# Mutating a minibinder against a SpoVT-AbrB domain-containing protein

The target is the SpoVT-AbrB domain-containing protein of Peptostreptococcus anaerobius.

Target sequence: MKEIEKRELKVSYTKSGAGNVSSRITLPIKWTREMGLSQEFPAVLVSFDGEKIIIETNEEANEKYYYITITASNNNERINDGYDNAFFKNVSKSSVRKEFDSIDFEYVKNWLNADFDNAVVEMWQHSEDLIDPIAQKFFEKR

Starting binder sequence: MSLLERYQQLIQQAIERGVDPEVISRLVADFNDELGRVEEAEAKAKDKEERERYRFMRLVVVRQFKAQVKLLLRQ

Modelled complex:
């Protein structure tokens, strides 16, 4: 069981040009990191019960999926037995990009376990929009 | 607009660039067959987690069809 950590913090107050006052508190970076928050997964749910403010990770709003696909053909026919779908739930874009960048010709050949004329490896963020991958690589058998 | 209608423009581009119509017809048939199998599996899914997995597979099938057309266009 994890002990309760405490910090003495101050709320800061800023008056806008329109005269409205806003309040701000800076959360300890150690705490937000332990909650799994980051620039890529920044969303929180903030609730107030009349006495306390409770900050929780907003899992639904932070949910992100990436995947890597390998598509190949030989003699203009799709190679269905040898494609790879690497699926990444709540993994950072940079970590998935590192995996994508590491894929080379030998990886594709070994994974497909087949000869191919052409292949494309693509990195995707899951979305309703099916238009374009984040990155792609082409491999051609010489 | 349906997913197939979105890809009709890509298919038309392949035809205009001289890709063998039989190759195109085979890719479309393979796409429809695979999509149908995944959609059937989604409909038969036992719980929400299995259904969501097949929803992802459906999107993968669609995107791999686009990738196959792009490979044809590179020839």

All structures and binding outcomes here are computed predictions, not measurements.

## Val62 to Phe

Binder Val62, in helix 3, makes no steady contact with the target. Would mutating it to Phe strengthen the binder's grip?

Prediction: No, modelled binding stays roughly where it was. Phe62 finds no lasting partner either, which may explain the result despite new contacts elsewhere with target Lys89 and Thr69. The starting design stays.

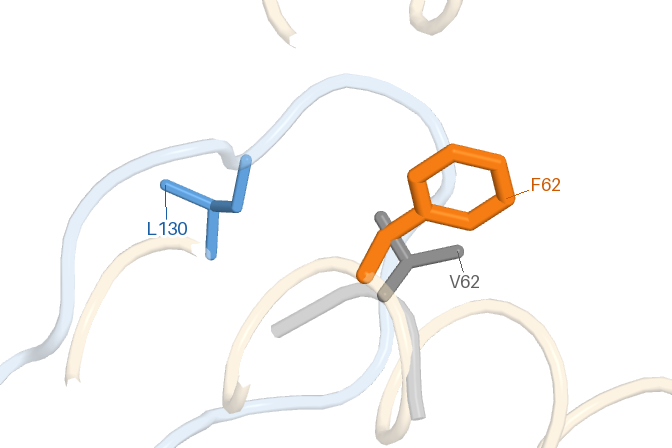
Val62 to Phe near target Leu130, with the old side chain gray, the new one orange and the target blue. These views use one predicted model apiece and draw its polar contacts as dashes; the text goes by what most predictions agree on, which may be fewer bonds.

## Arg63 to Ala and Arg74 to Leu

In helix 3, binder Arg63 lies against target Tyr67 and Trp124 and hydrogen-bonds to Tyr67 and the Ser127 backbone. Binder Arg74 touches target Phe138 and forms a salt bridge with Glu140. With Ala63 and Leu74, does the variant retain, exceed or fall short of the starting design's binding?

Prediction: It retains the predicted binding and is not adopted. Ala63 still meets target Trp124, and Leu74 target Phe138, so the lost polar links appear dispensable.

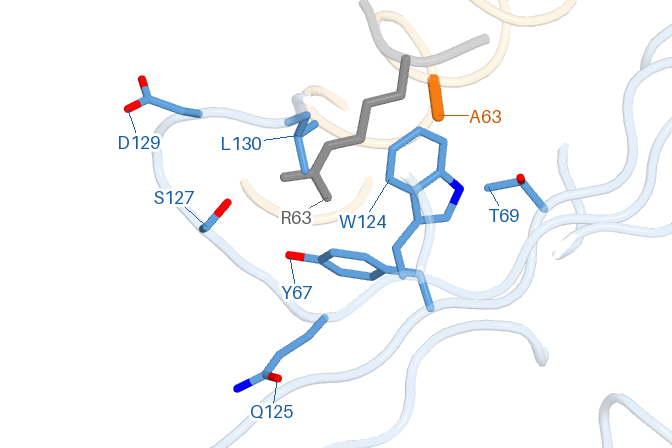
Arg63 to Ala, with target Tyr67, Trp124 and Ser127.

## Val60 to Ala and Ala67 to Asp

On helix 3, binder Val60 rests on target Tyr67, and binder Ala67 on target Thr71. Does mutating them to Ala and Asp, respectively, raise binding?

Prediction: It doesn't; it lowers predicted binding, and the pair is dropped. No reliable bound structure emerges. Ala60 may give up useful packing, or Asp67 may bury a charge, but the effects cannot be separated.

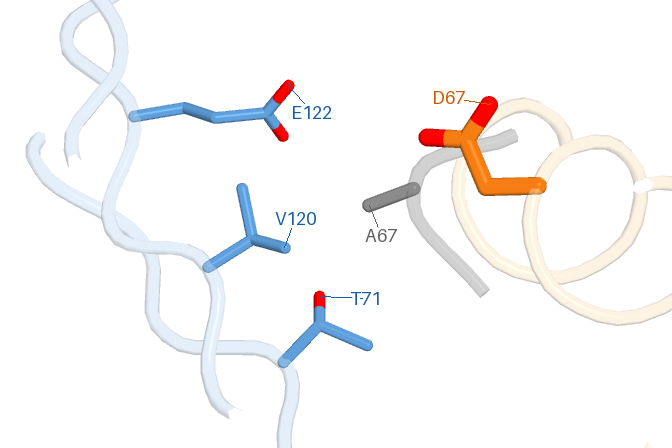
Ala67 to Asp, with target Thr71, Val120 and Glu122.

## Tyr7 to Lys and Val23 to Ile

Binder Tyr7, in helix 1, has no stable target partner, while Val23, in helix 2, touches target Asn76. Does a variant with Lys7 and Ile23 lose or gain affinity?

Prediction: Neither; computed affinity is about the same, and the starting design stands. Lys7 stays out of contact and Ile23 still touches target Asn76, leaving the interface much as before.

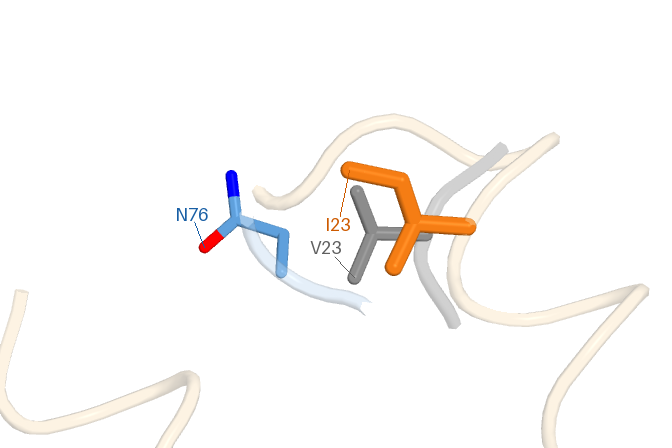
Val23 to Ile, beside target Asn76.

## Leu59 to Phe and Leu71 to Phe

In helix 3, binder Leu59 rests on target His126, and binder Leu71 sits among target Thr71, Asn118, Ala119, Val120 and Phe138. Should you prioritize Phe at both positions when choosing binders to make?

Prediction: No, deprioritize it; expected binding falls, and both leucines stay. The binder cannot be placed on the target with confidence. A rigid ring may be too bulky for the pocket around binder position 71, though either mutation could be responsible.

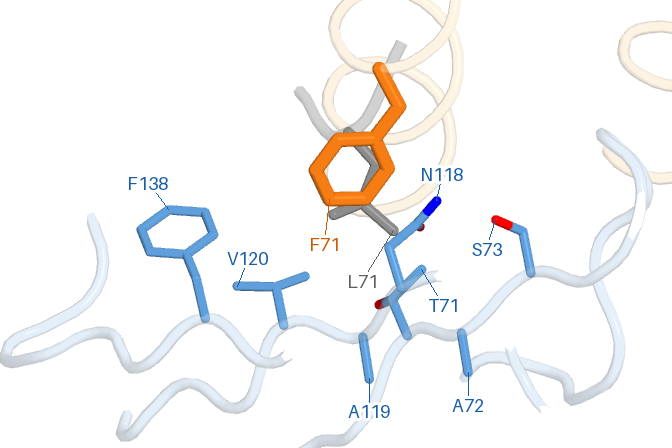
Leu71 to Phe, with target Thr71, Asn118, Ala119, Val120 and Phe138.

## Gln75 to Glu

The binder's last residue, Gln75, hydrogen-bonds to target Asn76. Would Glu here strengthen the grip?

Prediction: No, expected binding hardly changes, and Gln stays. Glu75 loses the bond, and some bonds to the target backbone also go, while binder Arg53 gains contact with target Phe87. The terminal bond seems to matter little.

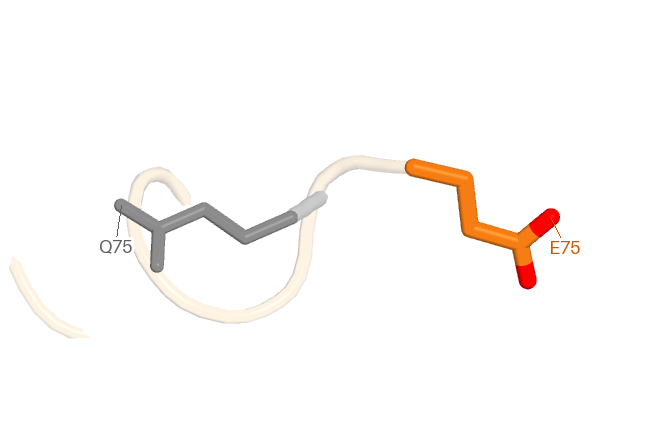
Gln75 to Glu, with the old binder laid onto the new pose.

## Arg63 to Gly

Binder Arg63 reaches from helix 3 to target Tyr67, Trp124 and Ser127. With Gly, which has no side chain, does the variant retain, exceed or fall short of the starting design's binding?

Prediction: It retains the modelled binding, and Arg remains. Gly63 only grazes target Glu122 and Trp124. Together with the Ala63 variant, this suggests that a side chain can have many contacts yet add little, perhaps because its polar groups must shed water to make them.

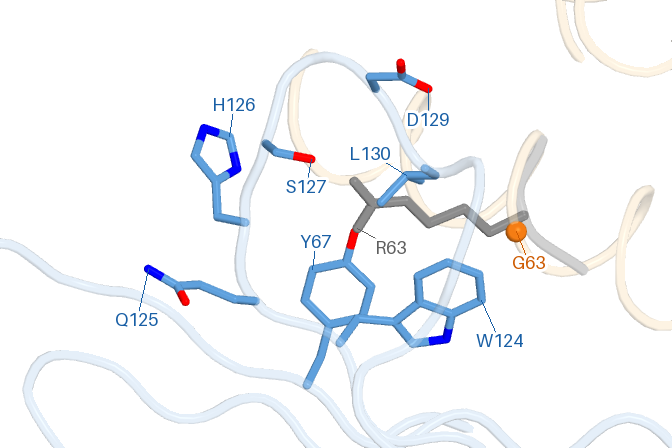
Arg63 to Gly, with target Tyr67, Trp124 and Ser127.

## Gln68 to Phe

Binder Gln68, in helix 3, sits against target Thr71 and Arg78 and hydrogen-bonds to the Ala72 backbone. Does Phe here raise binding?

Prediction: It does, by a large computed margin, and this becomes the best design so far. Phe68 gives up the hydrogen bond but contacts target Thr71, Ser73, Glu77 and Arg78. A flat ring probably fills this spot between strand and loop better, covering the carbon portions of these polar residues.

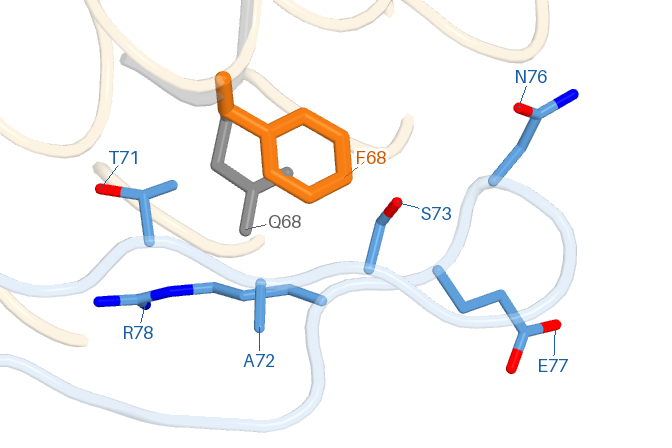
Gln68 to Phe, with target Thr71, Ser73, Glu77 and Arg78.

## Gln64 to Thr

In the Phe68 design, binder Gln64 of helix 3 hydrogen-bonds to target Arg78 and the backbones of Ile70 and Gly82. Does a Thr64 variant lose or gain affinity?

Prediction: It loses a great deal of predicted affinity, and Thr is rejected. The complex is too uncertain for its contacts to be read. Thr may be too short to reach these partners, and its branching next to the backbone suits a helix poorly.

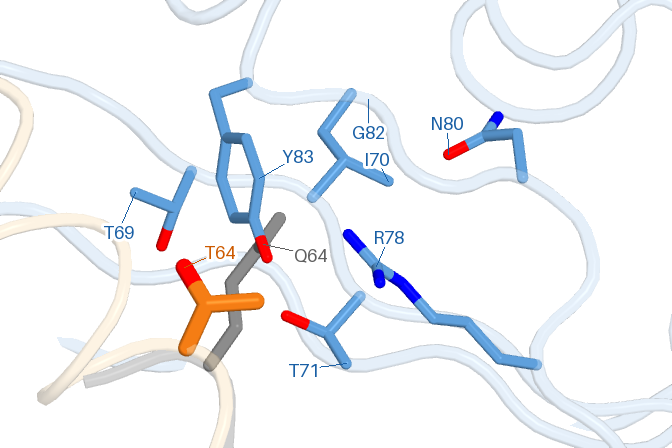
Gln64 to Thr, with target Ile70, Arg78 and Gly82.

## Gln64 to Lys

The same binder Gln64, bonded to target Ile70, Arg78 and Gly82, now becomes Lys. Should you prioritize this variant over the best design so far?

Prediction: Yes, predicted binding rises, and Lys64 is carried forward. The lysine keeps the bond to the target's Ile70 backbone, lies along Thr69 and Tyr83, and forms a salt bridge with Asp81. Its length likely preserves reach while its charge complements the acid.

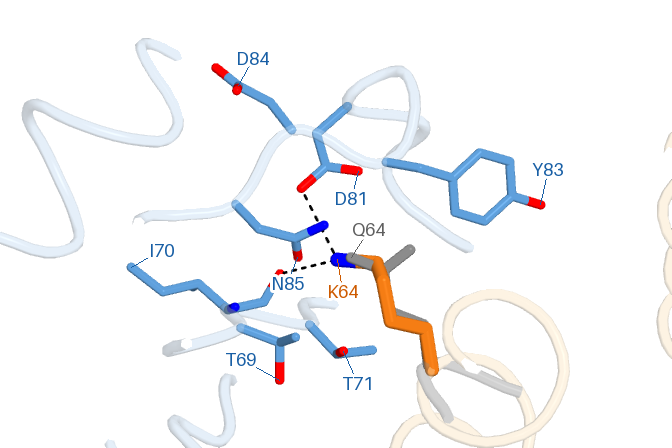
Gln64 to Lys, with target Thr69, Ile70, Asp81 and Tyr83.

## Arg6 to Val

Binder Arg6, in helix 1, now touches target Ile131 and forms a salt bridge with Asp132. Would Val at this position strengthen the grip?

Prediction: No, expected binding drops steeply, so Arg stays. Val6 has no lasting target contact, and links elsewhere to target Asn76, Arg78 and Gln136 disappear. The long, positive arginine may anchor helix 1 to this target loop and steady the whole binder.

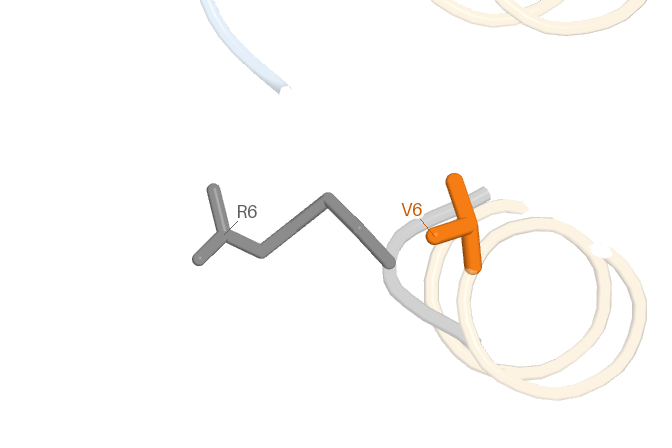
Arg6 to Val, with the old binder superimposed on the new pose.

## Leu71 to Ile

Binder Leu71, in helix 3, nestles among target Thr71, Ala72, Asn118, Ala119, Val120 and Phe138. With its isomer Ile, does the variant retain, exceed or fall short of the binding of the best design so far?

Prediction: It falls far short in modelled binding, so Leu stays. Ile71 loses target Ala72 and Phe138, and binder Leu3 and Arg6 lose their packing against target Ile131. Since the isomers are similarly hydrophobic, shape is the likely cause: Ile branches nearer the backbone and fills the pocket differently.

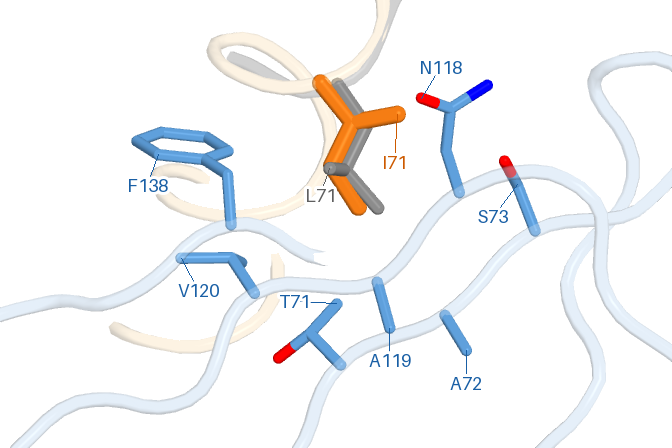
Leu71 to Ile, with target Ala72, Asn118, Val120 and Phe138.

## Val61 to Leu

Binder Val61, in helix 3, leans on target Tyr83. Does Leu here raise binding?

Prediction: It doesn't; it sharply lowers computed binding and is discarded. Leu61 still meets target Tyr83, but packing elsewhere against target Ile131 and Thr69 is lost. The local contact doesn't explain the drop; the extra bulk may nudge the binder out of position.

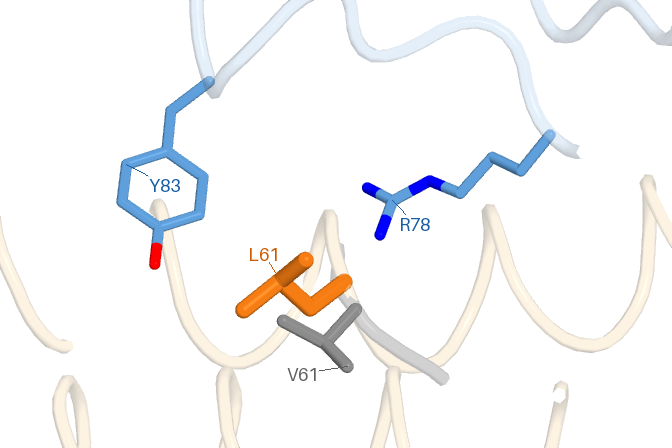
Val61 to Leu, with target Arg78 and Tyr83.

## Val23 to Ile and Phe65 to Trp

Binder Val23, in helix 2, touches target Asn76, and binder Phe65, in helix 3, lies against target Arg78. Does a variant with Ile23 and Trp65 lose or gain affinity?

Prediction: It gains predicted affinity, and both mutations are kept. Each holds its old contact, while Trp65 adds a hydrogen bond to target Tyr83 and binder Lys64 gains one to target Thr71. Trp, with a ring NH that Phe lacks, is a plausible contributor, since the earlier pair containing Ile23 is neutral. Neither mutation is tested alone, however.

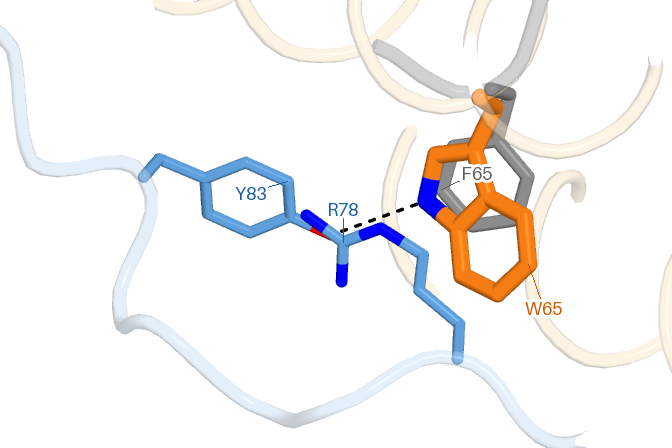
Phe65 to Trp, with target Arg78 and Tyr83.

## Ile11 to Val and Asn32 to Glu

Binder Ile11, in helix 1, and Asn32, in helix 2, both lack steady target contacts. Should you prioritize a variant with Val11 and Glu32?

Prediction: There is no particular reason to; expected affinity is roughly unchanged, probably because the new residues do not engage the target either. The pair is left behind.

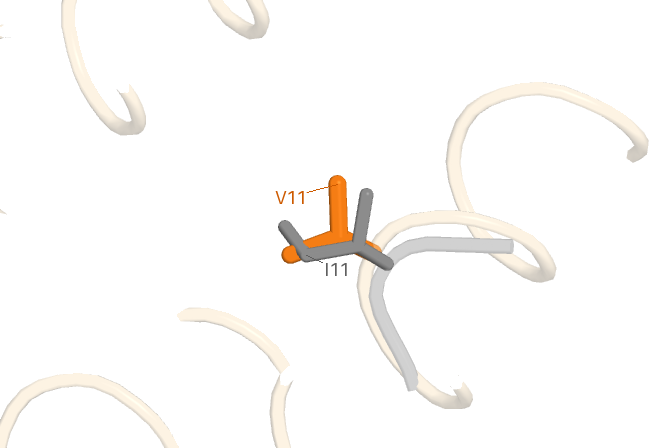
Ile11 to Val on the binder.

## Glu22 to Lys

Binder Glu22, in helix 2, has no regular partner on the target. Would reversing its charge with Lys strengthen the grip?

Prediction: No, modelled binding holds steady, and Glu stays. Lys22 finds no partner either, so the charge presumably faces solvent.

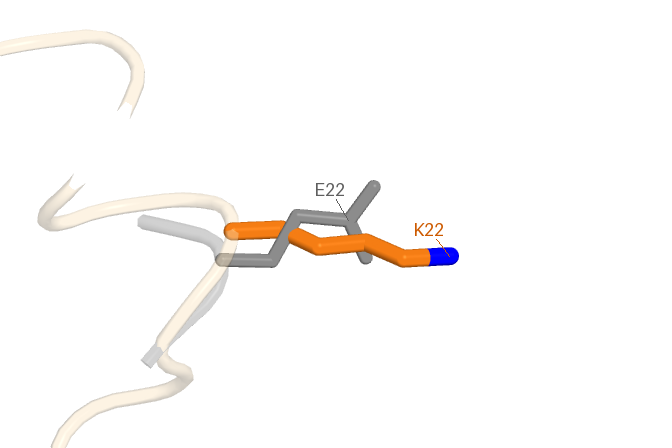
Glu22 to Lys on the binder.

## Trp65 to Phe and Phe68 to Gln

In helix 3, binder Trp65 contacts target Arg78 and Tyr83, while binder Phe68 covers target Ser73, Asn76, Glu77 and Arg78. With the original Phe65 and Gln68 restored, does the variant retain, exceed or fall short of the binding of the best design so far?

Prediction: It falls far short in predicted binding, and the reversal is rejected. Phe65 has no stable target contact. Gln68 regains its bond to the target's Ala72 backbone and touches Thr71 and Arg78, but misses Ser73, Asn76 and Glu77. The loss cannot be divided between the mutations, though it agrees with the earlier gain from Phe68 alone.

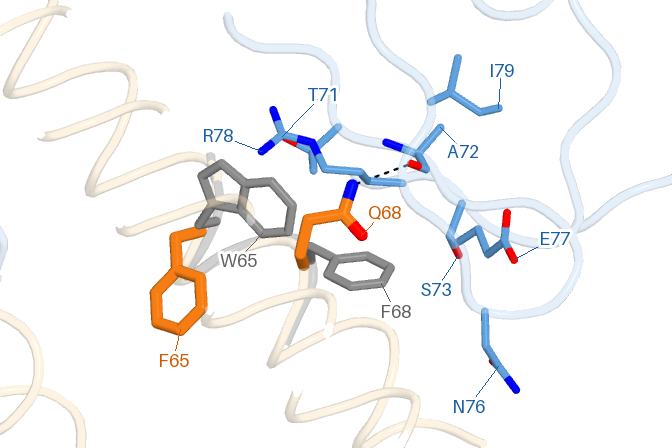
Phe68 to Gln and Trp65 to Phe, with target Ala72, Ser73, Asn76, Glu77 and Arg78.

## Asp47 to Ser

Binder Asp47 sits in a loop without lasting target contact. Does Ser here raise binding?

Prediction: It doesn't; computed binding is flat, and the mutation is not taken forward. Ser47 also stays clear of the target, which likely explains the tolerance.

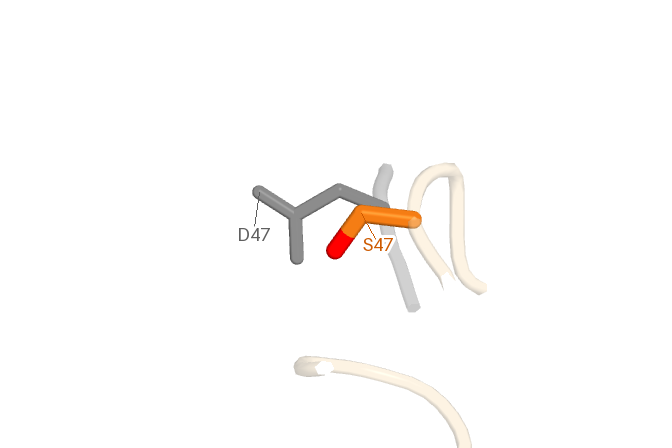
Asp47 to Ser on the binder.

## Met1 to Phe and Leu59 to Tyr

Met1, at the binder's start, touches target Ile131, and binder Leu59, in helix 3, rests on target Glu128. Does a variant with Phe1 and Tyr59 lose or gain affinity?

Prediction: It loses predicted affinity and is dropped. Phe1 only brushes target Ile131, Tyr59 stays on target Glu128, and binder Trp65 loses its bond to target Tyr83. Either ring might shift the fit, but neither is isolated.

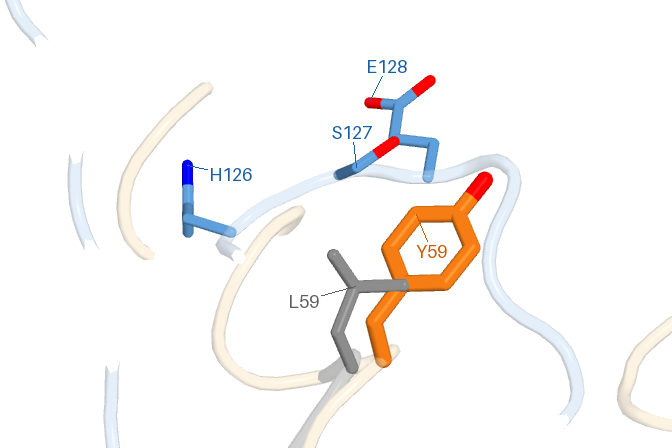
Leu59 to Tyr, with target His126, Ser127 and Glu128.

## The final design

The best design overall carries Val23 to Ile, Gln64 to Lys, Phe65 to Trp and Gln68 to Phe. It is predicted to bind far better than the start, with a confidently modelled interface.

Final binder sequence: MSLLERYQQLIQQAIERGVDPEIISRLVADFNDELGRVEEAEAKAKDKEERERYRFMRLVVVRKWKAFVKLLLRQ

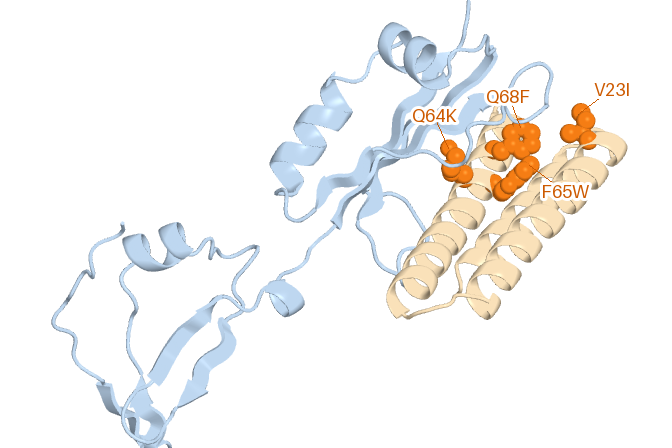
The whole final complex, with the target pale blue, the binder pale orange and the mutated side chains as orange spheres.

## What this target wants from a binder

The predictions favor an interface carried by binder helix 3. They prefer an aromatic Phe68 against target Ser73 and the loop from Asn76 to Arg78, and a long, positive Lys64 reaching target Asp81 and the Ile70 backbone. Hydrophobic shape appears to matter at binder Leu71, beside target Val120 and Phe138, and at binder Val61, on target Tyr83. Binder Trp65 and Ile23 are favored as a pair, and helix 1 benefits from Arg6 facing target Ile131 and Asp132.

The predictions argue against Val6, Leu61, Thr64 and Ile71 in the binder, and against the pairs Ala60 with Asp67, Phe59 with Phe71, and Phe1 with Tyr59. The mutations tried at binder positions 63, 74 and 75, and at positions without target contacts, leave expected binding about the same.